The starting design is a 64-residue minibinder that lays two helices against a chromo domain-containing protein from Glossina, the tsetse fly.

Target sequence, possibly one domain of the full protein: MENLDENPQEYIVERVEGKRIVDGRVQYLLKWSGYDSSANTWEPVENLNCPDLVARFEETAFENEFLDEIEAESRQGLEPLKILGLTLIQKRLIFLMQWKDEEGLSFLTAAEAYSKYPQLVIKFYEERVMWDSDEEDDDAQSDNRFEI

Starting binder: PSSRTAKRVVRKLAKIFVKVFKKHGIKNEEIIESIVKKLFSMFGMSESEFKKFLRLILKEIKKQ

The binder's first helix runs across target Phe62, Phe66 and Phe107, while the second lies along target Glu58, Glu59 and Glu63 and reaches the strand around Thr87. All structures and binding effects here are model predictions, and experiments might show something different.

The first candidate makes Val20Ile in the first helix, where the valine rests against target Phe62 and Glu65. It comes out far ahead in the prediction and becomes the current lead. Isoleucine keeps both partners and adds target Phe66 and Glu69. Binder Val9, Lys12 and Lys23 give up some packing, but the extra methyl group probably fills space against the target helix that valine leaves open.

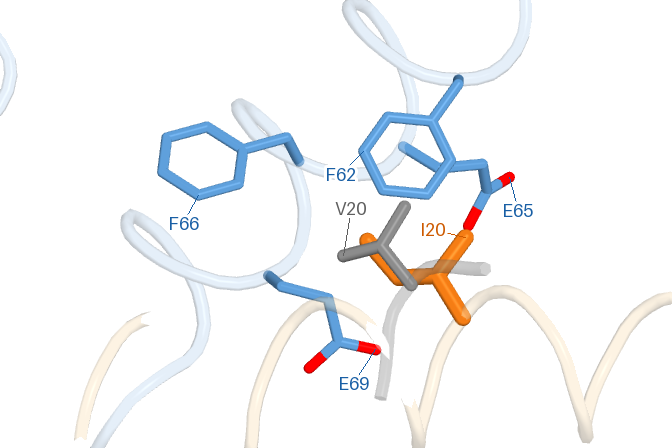
Val20Ile beside target Phe62, Glu65, Phe66 and Glu69, with the old side chain gray, the new one orange and target residues blue. The close-ups each come from a single predicted structure, whose polar contacts are dashed; the text counts only contacts that most of the models share.

Next come Arg8Lys, Leu13Gly, Leu39Glu and Phe43Tyr together. Arg8 only grazes the target, Leu13 and Phe43 both sit on target Phe66 and Phe107, and Leu39 meets target Phe62 and Glu63. The prediction puts this candidate far behind, with no reliable placement on the target. Stripping away one leucine side chain and putting an acid beside target Glu63 are both plausible causes, though their effects cannot be separated.

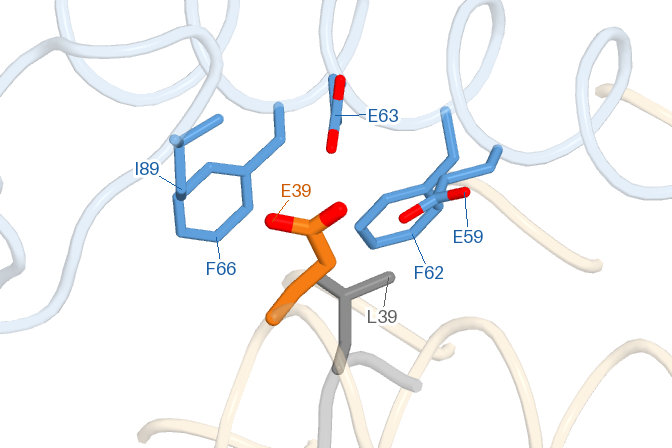
Leu39Glu with target Glu59, Phe62, Glu63, Phe66 and Ile89.

Another candidate combines Thr5Val, Lys12Leu, Lys23His and Ile31Val. Thr5 is peripheral, Lys12 and Lys23 form salt bridges to target Glu73 and Glu65 respectively, and Ile31 leans on target Glu58. It comes out behind. Leu12 lies against target Leu105, Ser106 and Phe107, but lacks lysine's salt bridge and its hydrogen bond to the Leu105 backbone. Binder His23 and Val31 hold no lasting contact, so the new packing seems too little to repay the losses.

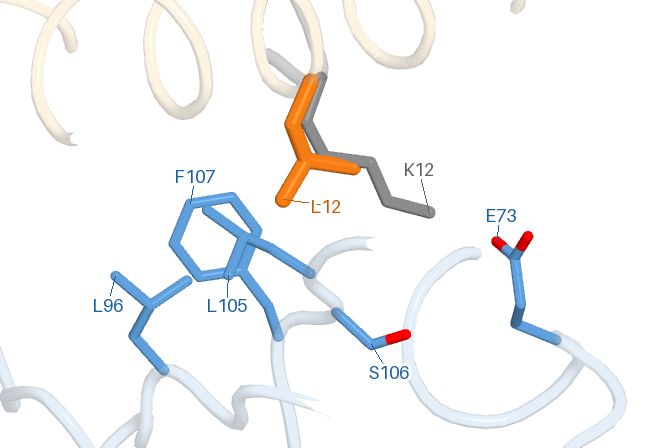
Lys12Leu with target Glu73, Leu96, Leu105, Ser106 and Phe107.

Ile16Asn and Lys38Tyr change one residue on each helix. Ile16 covers target Phe66 and Phe107, and Lys38 pairs with target Glu59 and Glu63. This pair lands far behind in the prediction, and no trustworthy bound arrangement emerges. A polar amide probably suits the aromatic patch poorly, and tyrosine has no positive charge to offer the acids; either could be responsible.

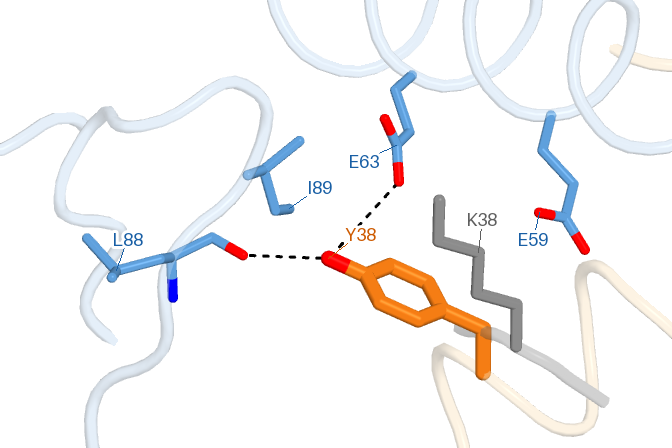
Lys38Tyr with target Glu59, Glu63, Leu88 and Ile89.

Ile31Ala and Met42Arg both fall in the second helix, where Ile31 touches target Glu58 and Met42 makes a backbone hydrogen bond to target Thr87. The candidate comes out far behind, its position on the target uncertain. Alanine may be too short to keep the packing, and arginine may sit badly near target Leu88 and Ile89.

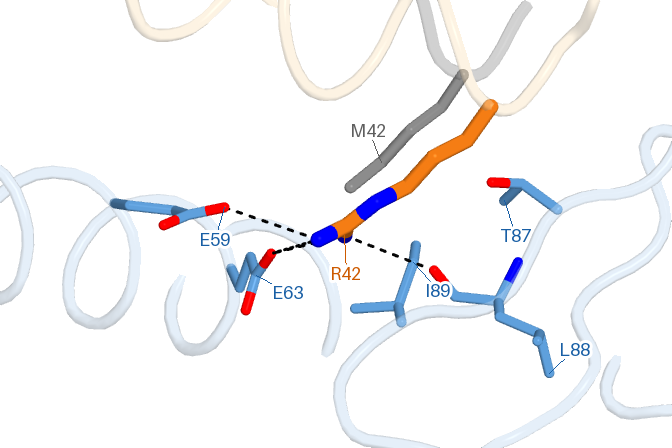
Met42Arg with target Glu59, Glu63, Thr87, Leu88 and Ile89.

Val9Ile enlarges a residue that only brushes target Leu96, Leu105 and Phe107. It comes out level with the current lead and is not kept. Isoleucine now rests properly on target Leu96, while binder Lys38 loses its packing against target Glu59. Slightly more bulk here appears to buy little overall.

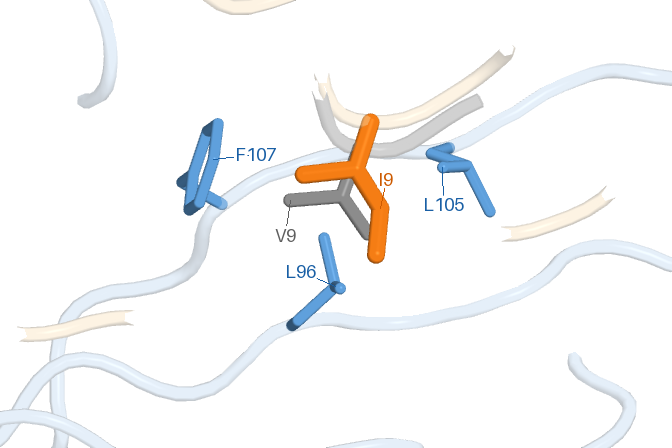
Val9Ile with target Leu96, Leu105 and Phe107.

Leu13Gln and Ile31Arg replace the leucine on target Phe66 and Phe107 and the isoleucine on target Glu58. In the prediction they fall far behind, leaving no dependable complex to inspect. Arginine might seem a good match for a nearby acid, but any such benefit could be outweighed by putting polar glutamine against aromatic rings. Neither substitution is tested alone.

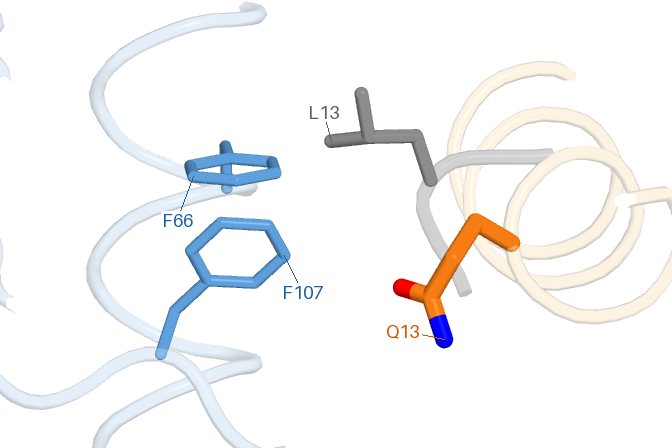
Leu13Gln, laid onto the current lead's pose, with target Phe66 and Phe107.

Arg8Ala is then paired with Phe43Met. Arg8 makes only glancing contact, whereas Phe43 nestles among target Phe66, Thr87 and Phe107. The candidate comes out behind. Met43 merely skims target Leu96, Ala8 stays marginal, and contacts rearrange elsewhere, with binder His24 and Ser34 losing hydrogen bonds to target acids. The missing ring is the likelier cause, since flexible methionine does not reproduce its packing.

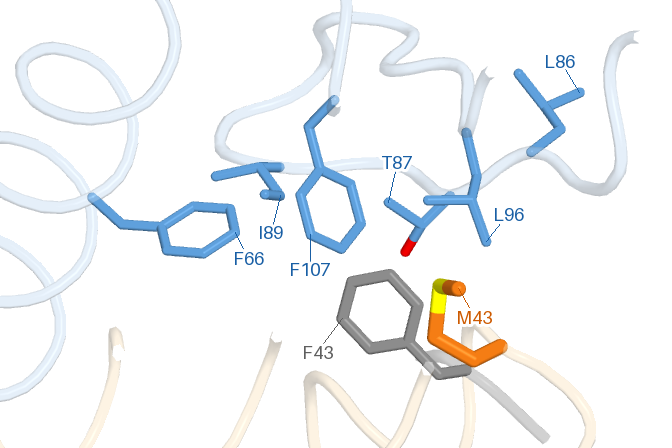
Phe43Met with target Phe66, Leu86, Thr87, Ile89, Leu96 and Phe107.

Leu39Phe puts a ring where leucine meets target Phe62 and Glu63. The prediction has it about even, so the current lead stands. Phenylalanine extends to target Phe66 and Ile89 as well, while binder Ile35 slips off target Glu58. There is apparently room for a larger hydrophobic group, but touching more residues does not by itself improve predicted binding.

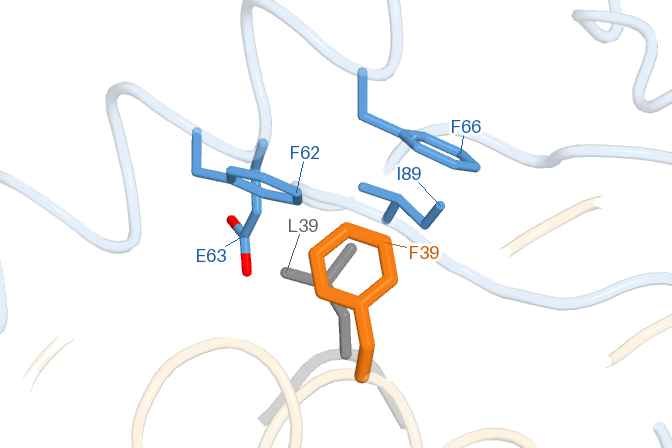
Leu39Phe with target Phe62, Glu63, Phe66 and Ile89.

Arg8Met, Ile16Val, Phe21Val and Lys23Arg all lie in the first helix. Arg8 is at the fringe, Ile16 contacts target Phe66 and Phe107, Phe21 contacts target Phe62, and Lys23 pairs with target Glu65. This set comes out behind. Met8 settles on target Leu105 and Arg23 adds a salt bridge to target Glu69, but Val16 loses target Phe107 and Val21 hardly reaches target Phe62. Gains at the edge probably fail to offset smaller side chains in the middle.

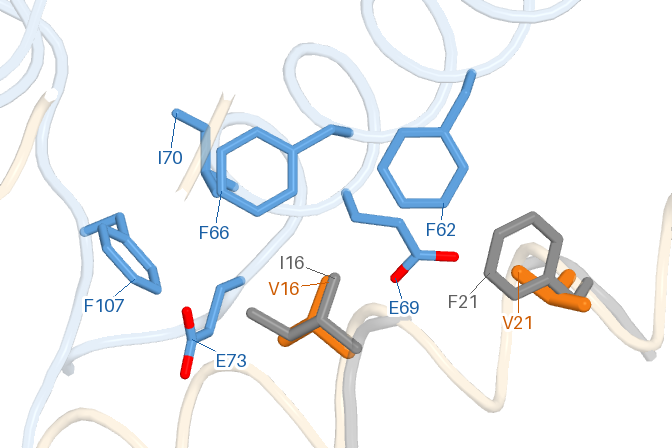
Ile16Val and Phe21Val with target Phe62, Phe66, Glu69, Ile70, Glu73 and Phe107.

Lys12Glu reverses the charge of a residue that pairs with target Glu73, hydrogen-bonds to the target Leu105 backbone and lies on target Phe107. It ends up far behind in the prediction. Glutamate is left resting on target Leu105, the binder shifts, and binder Leu13 and Phe17 both leave target Phe66. In this design, the lysine seems to help hold the first helix over the aromatic patch.

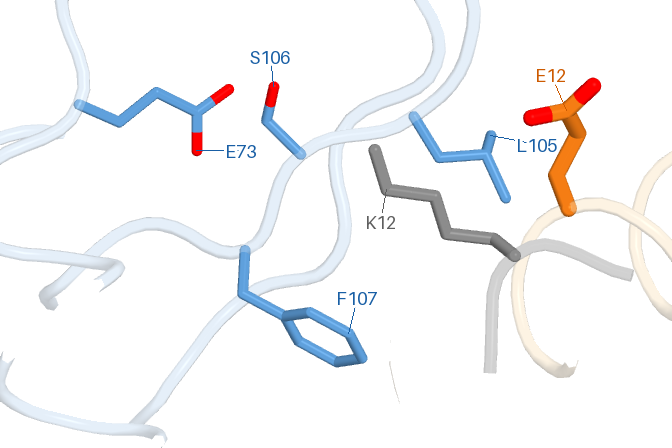
Lys12Glu with target Glu73, Leu105, Ser106 and Phe107.

The next candidate carries Pro1Met, Gly25Leu, Ser34Arg and Leu39Phe. Loop residues Pro1 and Gly25 have no stable partners, Ser34 hydrogen-bonds to target Glu59, and Leu39 sits on target Phe62 and Glu63. It comes out ahead, and all four substitutions pass into the current lead. Leu25 finds target Ile21 and Val26, Arg34 forms salt bridges to target Asp52 and Glu59, Phe39 again adds target Phe66 and Ile89, and Met1 stays free. Because Leu39Phe alone is neutral, the new loop packing and charge pairing are the likelier contributors, though neither is isolated.

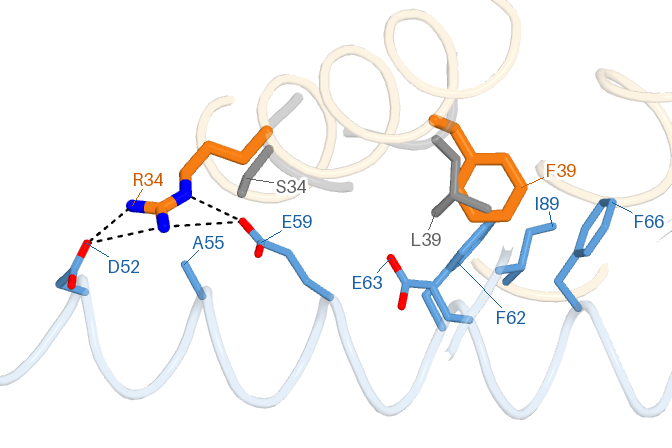
Leu39Phe and Ser34Arg with target Asp52, Ala55, Glu59, Phe62, Glu63, Phe66 and Ile89.

Met42Ile introduces a branched side chain where methionine touches target Ile89 and makes its backbone hydrogen bond to target Thr87. The result is roughly a tie, and methionine stays. Isoleucine preserves the hydrogen bond and leans on Thr87 instead of Ile89, which looks like an even trade.

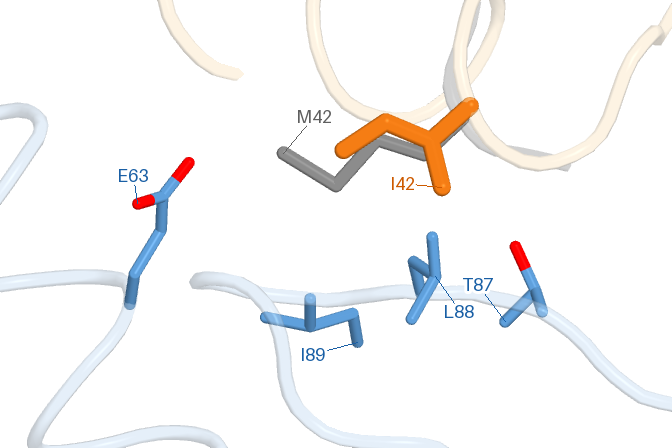
Met42Ile with target Glu63, Thr87, Leu88 and Ile89.

Ile16Ala and Phe39Gln follow. Ile16 now lies against target Phe66 and Glu69, and Phe39 against target Phe62, Glu63, Phe66 and Ile89. The prediction places the pair far behind. Both replacements make only faint contact, and binder Leu13 also loses target Phe66. Withdrawing hydrophobic cover from that ring on both helices probably explains the drop.

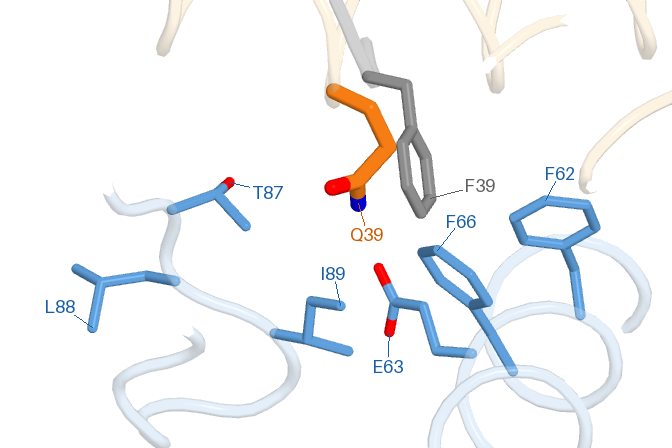
Phe39Gln with target Phe62, Glu63, Phe66, Thr87, Leu88 and Ile89.

Phe17Met and His24Arg both alter the first helix. Phe17 rests on target Phe62 and Phe66, while His24 hydrogen-bonds to target Glu65 and, through its backbone, to target Lys19. This candidate comes out ahead in the prediction and takes over as the current lead. Arg24 keeps the backbone bond and forms salt bridges to target Glu58 and Glu65, despite sitting near the like charge of target Lys19. Met17 retains only target Phe62, and binder Met1 picks up target Ile148. The added charge pairing is a plausible reason, but neither substitution can be credited separately.

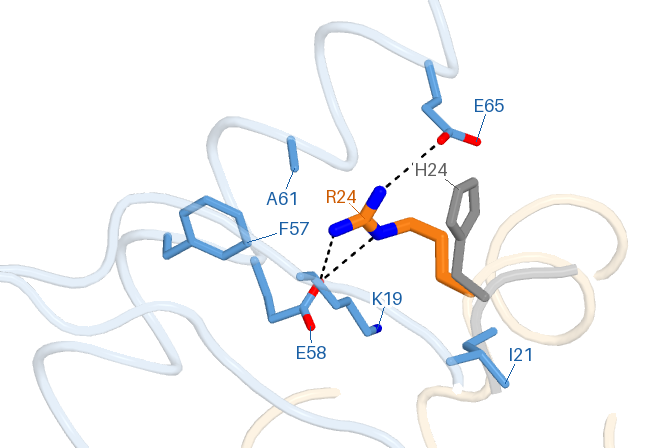
His24Arg with target Lys19, Ile21, Phe57, Glu58, Ala61 and Glu65.

Lys12Glu is tried on this design too, where the lysine still engages target Glu73, Phe107 and the Leu105 backbone. It comes out about level and is not adopted. Glutamate keeps only the Phe107 packing, while binder Arg8 settles on target Leu105 and binder Met1 leaves target Ile148. The local contacts do not explain the milder outcome; perhaps the interactions acquired around binder positions 24, 25 and 34 now hold the helices in place.

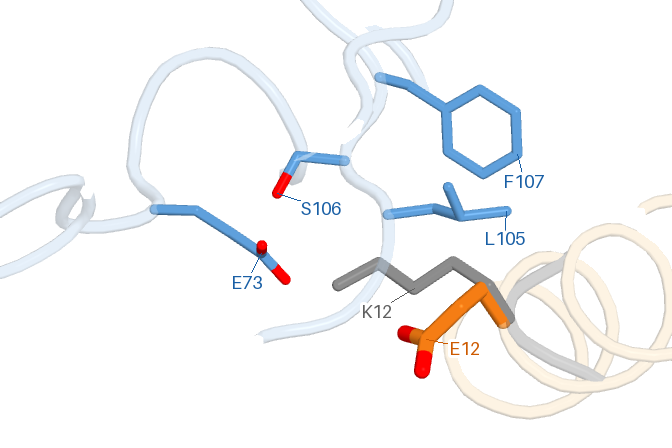
Lys12Glu with target Glu73, Leu105, Ser106 and Phe107.

Ile35Arg and Lys38Glu sit a turn apart on the second helix. Ile35 lies across target Glu58, Glu59 and Phe62, and Lys38 bridges target Glu59 and Glu63. Together they fall behind in the prediction. Arg35 loses target Glu58 without gaining a salt bridge, Glu38 sits close to target Glu59, and binder Ile26 and Ile31 lose packing. Turning attraction into repulsion at position 38 probably contributes.

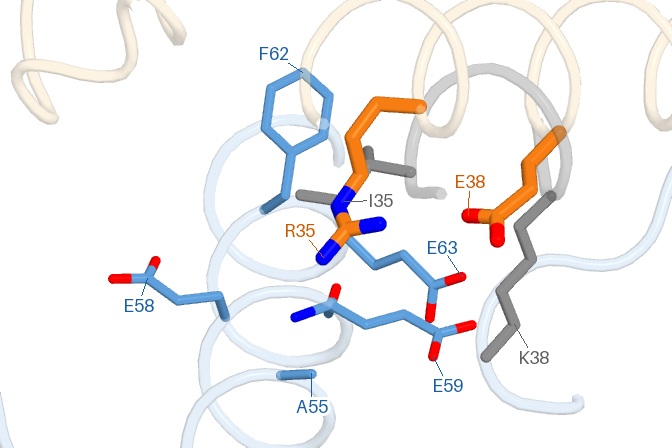
Ile35Arg and Lys38Glu with target Ala55, Glu58, Glu59, Phe62 and Glu63.

Met42Ile also returns, with the methionine still bonded through its backbone to target Thr87 and touching target Ile89. It draws level with the current lead and is set aside. Isoleucine keeps the bond and now contacts both residues, suggesting that either hydrophobic side chain serves here.

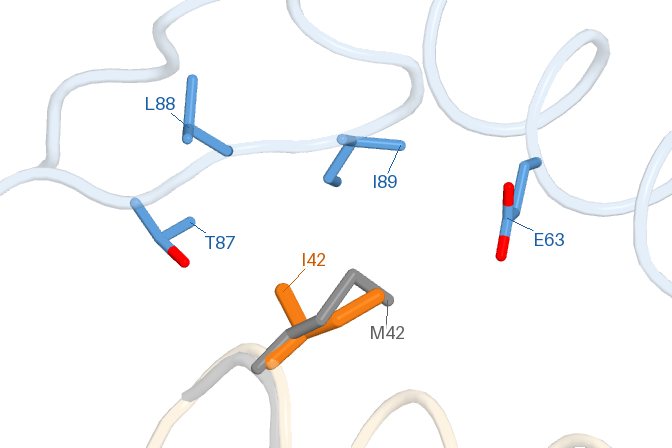
Met42Ile with target Glu63, Thr87, Leu88 and Ile89.

The best design overall carries Pro1Met, Phe17Met, Val20Ile, His24Arg, Gly25Leu, Ser34Arg and Leu39Phe. It comes out far ahead of the start in the prediction, with a confidently modelled interface.

Final binder: MSSRTAKRVVRKLAKIMVKIFKKRLIKNEEIIERIVKKFFSMFGMSESEFKKFLRLILKEIKKQ

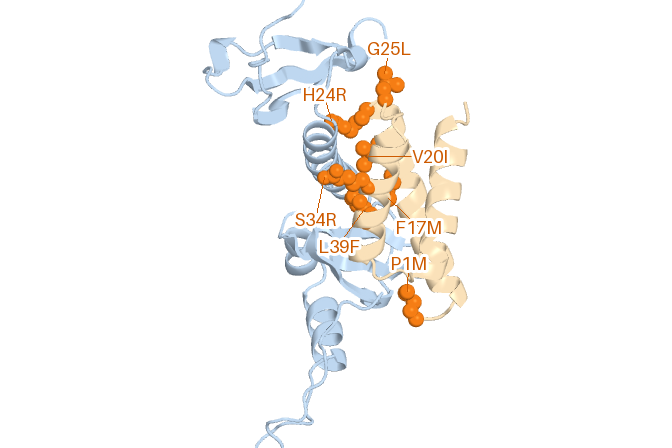
The whole final complex, with the target pale blue, the binder pale orange and side chains that differ from the start as orange spheres.

Against this target, the predictions favor thorough hydrophobic cover of its Phe62, Phe66 and Phe107. Binder Leu13, Ile16, Ile20, Phe21, Ile35 and Phe43 supply much of it, with isoleucine at 20 the clearest individual gain. Methionine is accommodated at 17, leucine or phenylalanine at 39, and methionine or isoleucine at 42. Around that core, they favor positive side chains facing the target's acids, at binder positions 24, 34 and 38 and, depending on the rest of the design, 12. A leucine at loop position 25 extends the modelled interface to target Ile21 and Val26. Although the evidence mostly comes from combined substitutions, the predictions argue against shrinking the core side chains or binder Ile31, making them polar, or placing acids against this already acidic surface.